# Maturing a Nanobody Against a Polar, Charge-Studded Surface of a Clostridium Mov34/MPN/PAD-1 Protein

The site considered here poses an awkward chemical problem. It combines a helix face rich in small polar side chains, a little exposed hydrophobic surface, and neighbouring loops and strands that carry both acidic and basic residues. A binder must satisfy polar groups, place its charges with care and still bury enough surface to hold on. The target was a Mov34/MPN/PAD-1 family protein from Clostridium, and the binder was a nanobody. All structures and all verdicts below are computed predictions, not laboratory measurements, so whether any design binds is unknown.

Target sequence: MSITIDLENKKIKIEDSVINLMNSYKQVHEEDCEAGGILIGRENIDTGNVIIEYATEPCKKDKRERNYFHRKDKKHIEVYNNLYKKHNSIYAYIGEWHTHPEDYPTYSYIDINNWRRITRINSDKKKIYYHVIVGNKDLRIWEYNVKQIKRVY

Starting nanobody sequence: QVQLQESGGGLEQPGGSLRLSCATSGVTGFLLRTGWYRQAPGKQRELVATFTYRGNTDYADFVEGRFTISRDNAKNTVYLQMNGLRPEDTAVYYCHADIYQPRTNEKEDYWGQGTQVTVSS

Residues are numbered sequentially along each chain. In the starting model, the binder's CDR1 placed Phe30 and Leu32 against the target helix around Ser17, Asn20, Leu21 and Ser24, while Arg33 formed a salt bridge with target Glu57. CDR2 reached Glu15, Tyr54 and Lys75, and CDR3 laid Tyr100 and Lys107 along the helix.

## 1. Candidate D58E

The first candidate carried D58E in CDR2 and was predicted to be deleterious. Binder Asp58 had formed a salt bridge with target Lys75. Glutamate keeps the negative charge but is longer, and the variant's model gave no reliable placement for it. The added length may have disturbed a fitted ion pair. The starting design was retained.

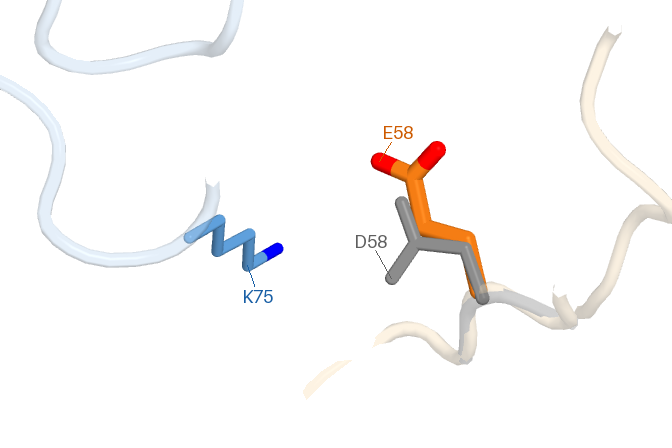
The D58E mutation near target Lys75, with the old side chain in gray, the new one in orange, target residues in blue, and the variant laid onto the earlier design's pose. Only one of the repeated predictions is pictured each time, with dashes for its possible hydrogen bonds; a bond that most other predictions lack is treated as absent in the text.

## 2. Candidate N56T

N56T, also in CDR2, was predicted to be essentially neutral. Asn56 had packed on target Tyr54 and hydrogen-bonded to it. Threonine is also small and polar, which may be why little changed, although its contacts could not be modelled with confidence. The mutation was not carried forward.

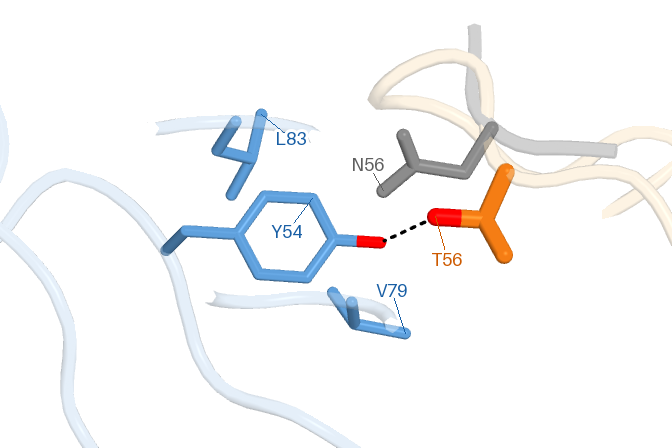
The N56T mutation beside target residues Tyr54, Val79 and Leu83.

## 3. Candidate N105L

In CDR3, N105L was expected to reduce affinity. Asn105 had only grazed target Asn23, Lys26 and Val28, and the model did not settle where the leucine would go. A plausible reason is that a greasy side chain suits this largely polar neighbourhood less well than an amide. The best design so far was still the starting one.

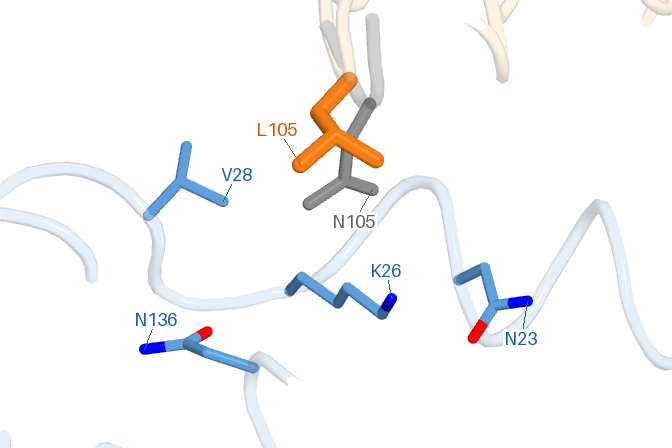
The N105L mutation near target residues Asn23, Lys26, Val28 and Asn136.

## 4. Candidate Y53P, R54K, K107Y

This candidate combined Y53P and R54K in CDR2 with K107Y in CDR3, and was predicted to be deleterious. Tyr53 had packed on target Ser17, Arg54 had packed on Tyr54 and paired with Glu15, and Lys107 had packed on Ser24. None of the replacements had a dependable modelled position. Proline's rigidity may have upset the loop, but the three effects cannot be separated. All three mutations were dropped.

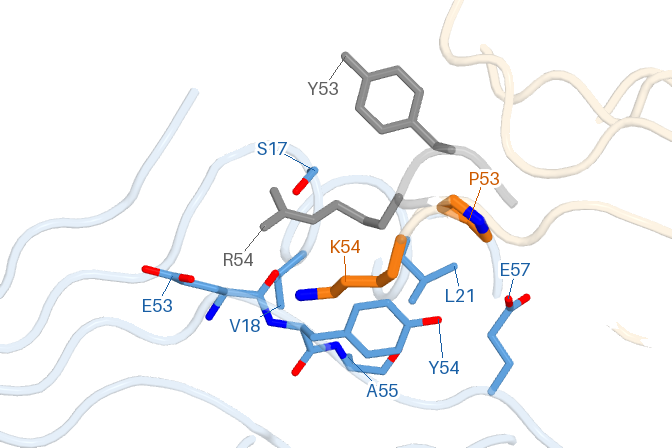
The Y53P and R54K mutations near target residues Ser17, Val18, Leu21, Glu53, Tyr54, Ala55 and Glu57, laid onto the earlier design's pose.

## 5. Candidate R54H

R54H, tested alone in CDR2, was predicted to be beneficial. Arg54 had made a salt bridge with target Glu15 and packed on Tyr54. His54 gave up the salt bridge but kept the Tyr54 contact and added packing on Val79. The compact aromatic ring probably suits this patch better than a long charged chain. R54H was carried forward, making this the best design so far.

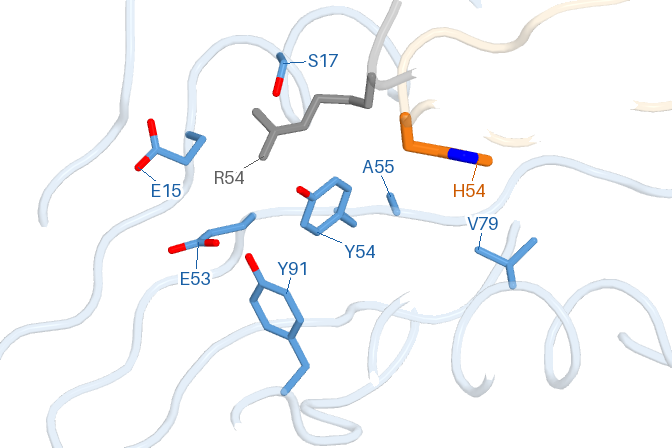
The R54H mutation among target residues Glu15, Ser17, Glu53, Tyr54, Ala55, Val79 and Tyr91.

## 6. Candidate N56T, D58E, Y59E

Three CDR2 mutations, N56T, D58E and Y59E, were added to the R54H background, and together they were expected to reduce affinity. Here Asn56 only brushed target Val79 and Asn82, Asp58 still paired with Lys75, and Tyr59 had no stable target contact. The new side chains could not be placed confidently. Disturbance of the Asp58 ion pair is one possible cause, but the combination does not isolate it. The R54H design stood.

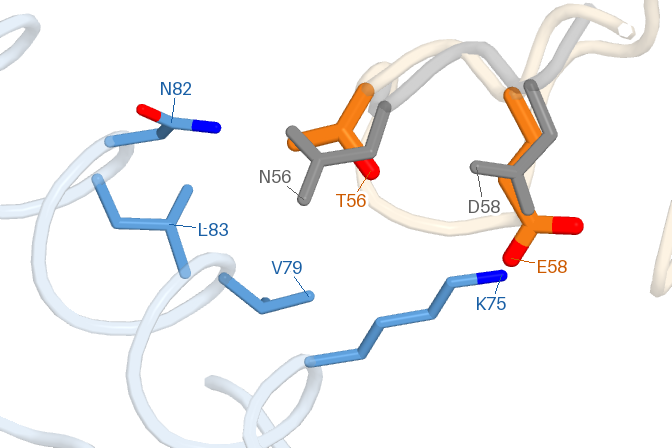
The N56T and D58E mutations near target residues Lys75, Val79, Asn82 and Leu83.

## 7. Candidate T52G

T52G in CDR2 was predicted to be neutral, with no meaningful change in either direction. Thr52 had made only marginal contact with target Glu57, and Gly52 made no steady contact at all. With so little to lose, removing the side chain probably cost little in this pose. Thr52 was kept.

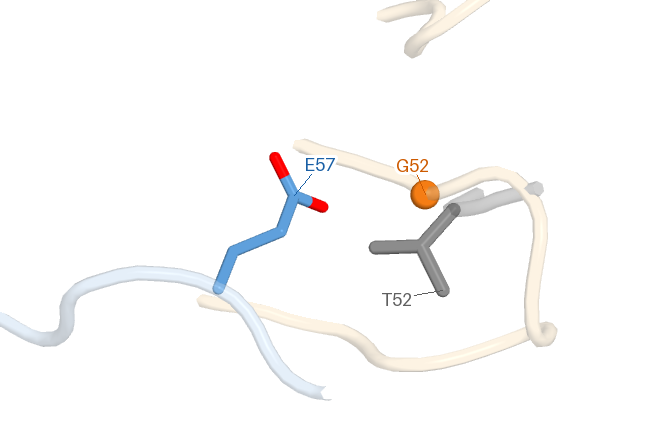
The T52G mutation near target Glu57.

## 8. Candidate L32F

L32F in CDR1 was expected to enhance affinity. Leu32 had packed on target Leu21 and Ser24, whereas Phe32 kept only Ser24. The whole pose shifted, however. Phe30 moved from Ser17 onto Leu21, Thr52 hydrogen-bonded to Glu57, and the His54 side chain hydrogen-bonded to the backbone of Ala55. Arg33 lost its salt bridge with Glu57, and Tyr53 left Ser17. The benefit probably came from this rearrangement, perhaps prompted by the bulkier ring, rather than from Phe32's own contacts. L32F joined R54H in the best design so far.

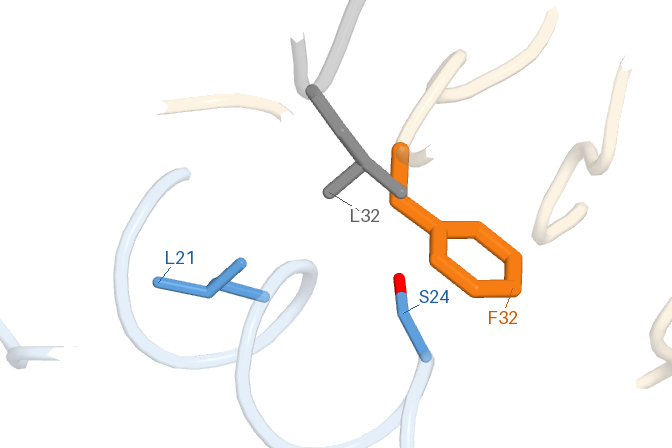
The L32F mutation near target residues Leu21 and Ser24.

## 9. Candidate T52G, N56T, P102R

With T52G and N56T in CDR2 and P102R in CDR3, this candidate was predicted to be strongly deleterious. In the shifted pose Thr52 hydrogen-bonded to target Glu57, Asn56 lightly touched Glu57, Pro58 and Cys59, and Pro102 skimmed Asn20. No replacement was placed reliably. Loss of the Thr52 hydrogen bond may have contributed, but its share is unknown. The best design so far did not change.

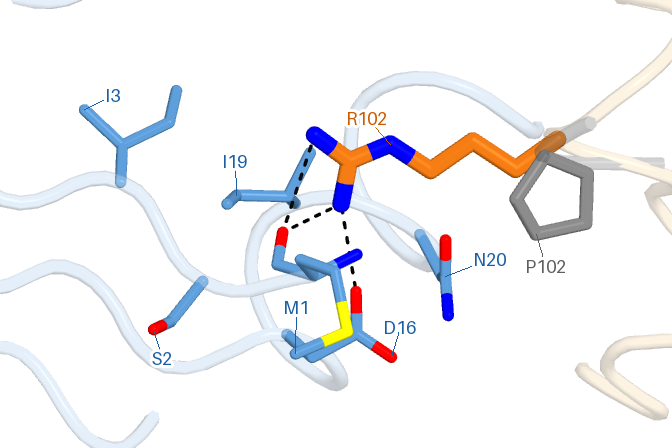
The P102R mutation near target residues Met1, Ser2, Ile3, Asp16, Ile19 and Asn20.

## 10. Candidate D58E

D58E was tested again, now in the shifted pose, and was predicted to be strongly deleterious. Asp58 no longer paired with Lys75 and only touched target Lys60 in passing. Glutamate has the same charge, and its position was uncertain, so the contacts do not explain so large a loss. Asp58 stayed.

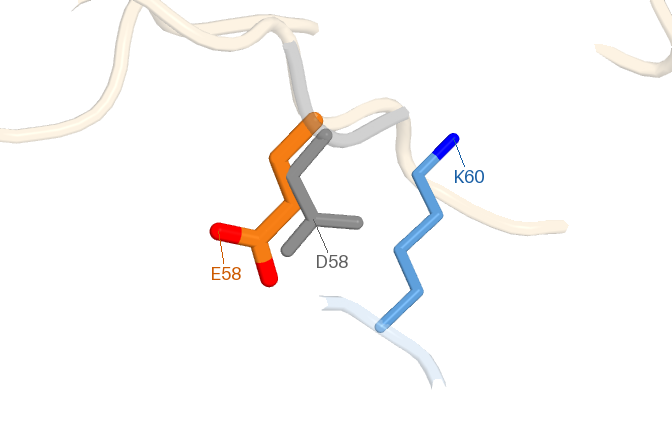
The D58E mutation near target Lys60, laid onto the earlier design's pose.

## 11. Candidate P102R

P102R alone was expected to reduce affinity greatly. Pro102 had made only slight contact with target Asn20, and no confident position emerged for Arg102. Replacing a compact, rigid residue with a long, charged one may have disturbed CDR3, though the contacts give no direct evidence of this. Proline was retained.

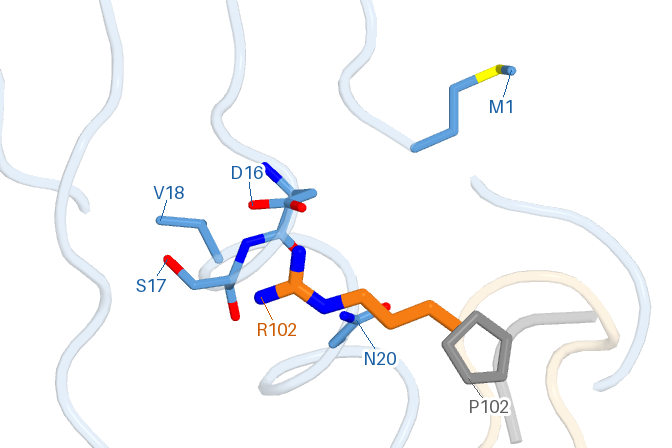
The P102R mutation near target residues Met1, Asp16, Ser17, Val18 and Asn20, laid onto the earlier design's pose.

## 12. Candidate Y53F, D58Q, N105S

Y53F and D58Q in CDR2, combined with N105S in CDR3, were predicted to be strongly deleterious. Tyr53 had packed on target Leu21, and Asp58 had marginal contact with Lys60. Asn105 had hydrogen-bonded to Lys26 through both its backbone and its side chain. The variant had no trustworthy interface model. Serine's shorter side chain may have weakened the link to Lys26, but the other two changes could also have mattered. None was kept.

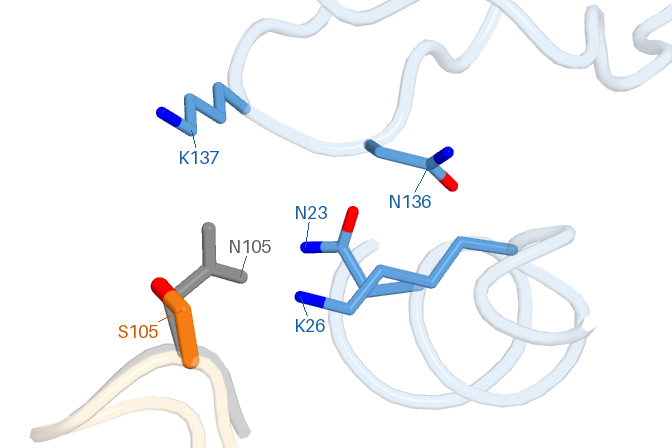
The N105S mutation near target residues Asn23, Lys26, Asn136 and Lys137, laid onto the earlier design's pose.

## 13. Candidate N56T

N56T returned as a single mutation and was this time predicted to be strongly deleterious. Asn56 had made only light contact with target Glu57, Pro58 and Cys59, and Thr56 could not be placed with confidence. The same substitution had been neutral in the starting pose, so its effect appears to depend on context. The contacts do not reveal why the penalty was so large. Asn56 remained.

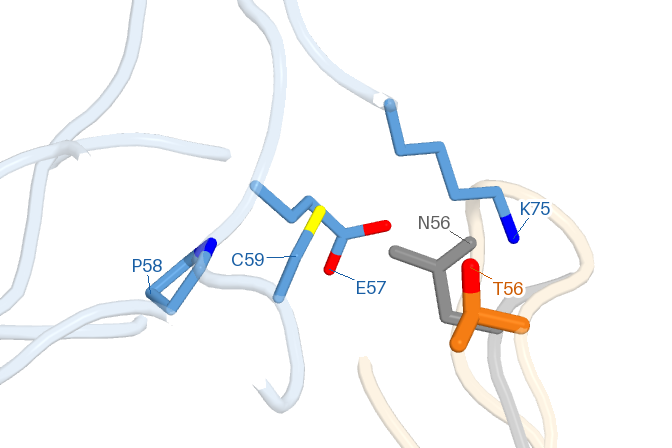
The N56T mutation near target residues Glu57, Pro58, Cys59 and Lys75, laid onto the earlier design's pose.

## 14. Candidate K107H

K107H in CDR3 was expected to reduce affinity greatly. The Lys107 side chain had hydrogen-bonded to the backbone of target Ser24 and Lys26 while packing on Ser24, Lys26 and Val28. Histidine's contacts were unresolved. Its shorter side chain probably could not replace everything the long lysine did. Lys107 was kept.

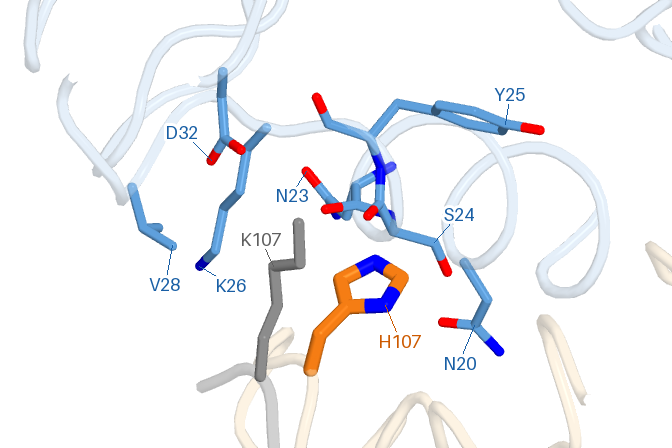
The K107H mutation near target residues Asn20, Asn23, Ser24, Tyr25, Lys26, Val28 and Asp32, laid onto the earlier design's pose.

## 15. Candidate F32L, D58F, Y100S

F32L in CDR1, D58F in CDR2 and Y100S in CDR3 were together predicted to be strongly deleterious. Phe32 had packed on target Ser24, and Asp58 had barely reached Lys60. Tyr100 had packed on Asn20, Asn23 and Ser24 and hydrogen-bonded to Asn23. The replacements lacked a dependable pose. Loss of the large Tyr100 ring is a likely contributor, though not an isolated one. The best design so far was unchanged.

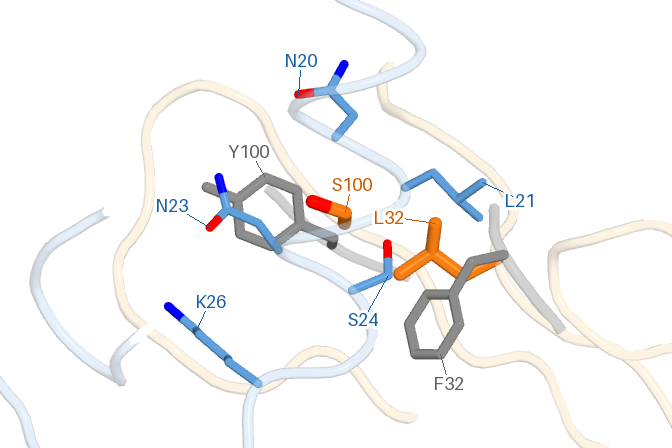
The F32L and Y100S mutations near target residues Asn20, Leu21, Asn23, Ser24 and Lys26, laid onto the earlier design's pose.

## 16. Candidate F32S, D58E, Y59E

This candidate joined F32S in CDR1 to D58E and Y59E in CDR2, and was predicted to be strongly beneficial. Ser32 replaced Phe32's packing on target Ser24 with a hydrogen bond. Glu58 made only faint contact with target Pro58, and neither Tyr59 nor Glu59 held a steady contact. Elsewhere, Phe30 gained packing on Ser24, Arg33 on Tyr25 and His54 on Leu21. A small polar residue at position 32 plausibly suits Ser24 and leaves room for its neighbours, but the gain belongs to the combination. All three mutations were carried forward.

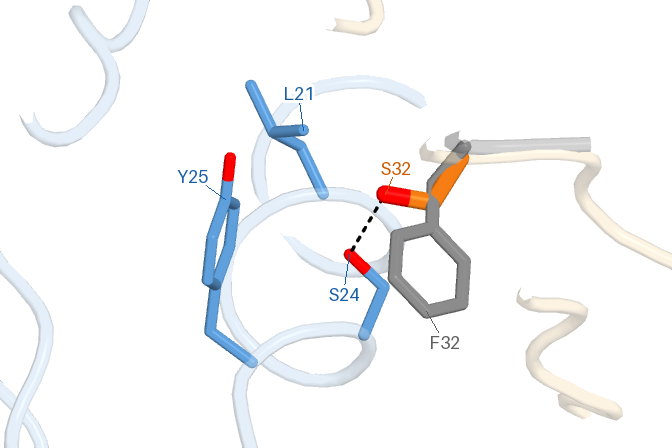
The F32S mutation near target residues Leu21, Ser24 and Tyr25.

## 17. Candidate T52G, N56T, P102R

T52G, N56T and P102R were tried together again in the new background, and were predicted to be deleterious. Arg102 gained a salt bridge with target Asp16, hydrogen bonds to Asn20 and the backbone of Met1, and packing on Ile19. Glu58 also gained contacts with Cys59 and Lys60. Against this, Thr52's hydrogen bond to Glu57 and Asn56's hydrogen bond to Lys75 were lost, Phe30 left Ser24, and His54 left Leu21 and Glu57. The new contacts apparently did not repay those losses. The mutations were rejected.

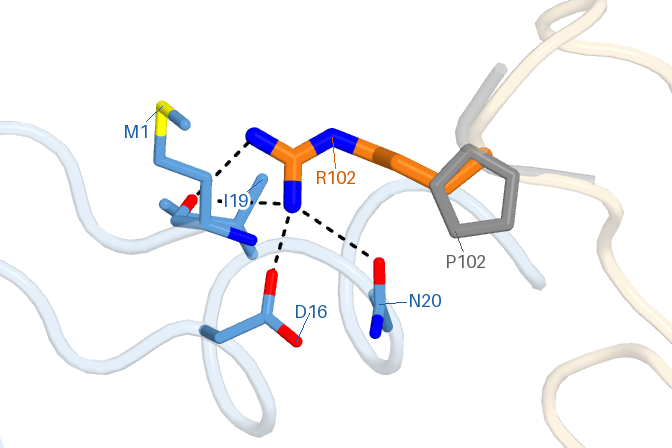
The P102R mutation near target residues Met1, Asp16, Ile19 and Asn20.

## The overall best design

The best design overall was candidate 16, which differs from the starting nanobody by L32S, R54H, D58E and Y59E. It was predicted to be strongly improved over the start, with a confidently modelled interface.

Final nanobody sequence: QVQLQESGGGLEQPGGSLRLSCATSGVTGFLSRTGWYRQAPGKQRELVATFTYHGNTEEADFVEGRFTISRDNAKNTVYLQMNGLRPEDTAVYYCHADIYQPRTNEKEDYWGQGTQVTVSS

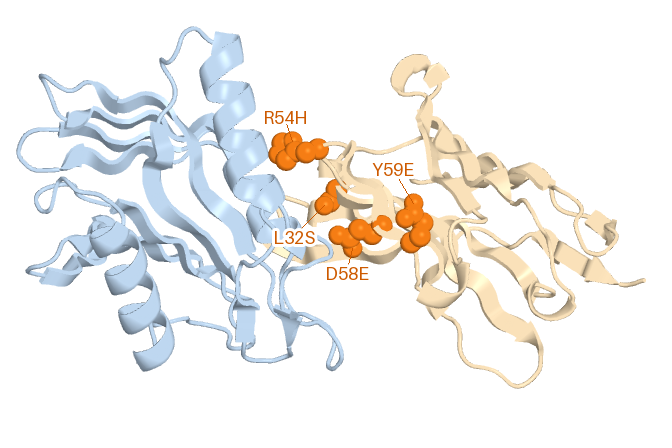
The whole final complex, with the target in pale blue, the binder in pale orange, and the side chains that differ from the start shown as orange spheres.

## What this target wants from a binder

The predictions favor an aromatic and polar grip on the target helix. Phe30 packs on Asn20, Leu21 and Ser24, while Tyr100 covers the helix and hydrogen-bonds to Asn23. At position 32, a small polar serine beside Ser24 belonged to the best design, although phenylalanine had earlier improved on leucine and serine was never tested alone.

In CDR2, histidine at position 54 is the clearest single lesson: it improved on arginine and ultimately contacted Leu21, Tyr54, Ala55 and Glu57. Threonine at position 52 and asparagine at position 56 are best kept in the final pose, where they hydrogen-bond to Glu57 and Lys75. Their replacements were harmless only in earlier poses.

In CDR3, a long basic lysine at position 107 and a polar asparagine at position 105 suit the Ser24 to Val28 stretch, and no substitute tried at either position helped. Arginine at position 102 is best avoided, since even a new salt bridge did not rescue the combination containing it. Position 58 calls for caution: glutamate was unfavorable alone in two backgrounds, yet was part of the best design. Its value, like that of Glu59, which makes no steady contact, remains unresolved.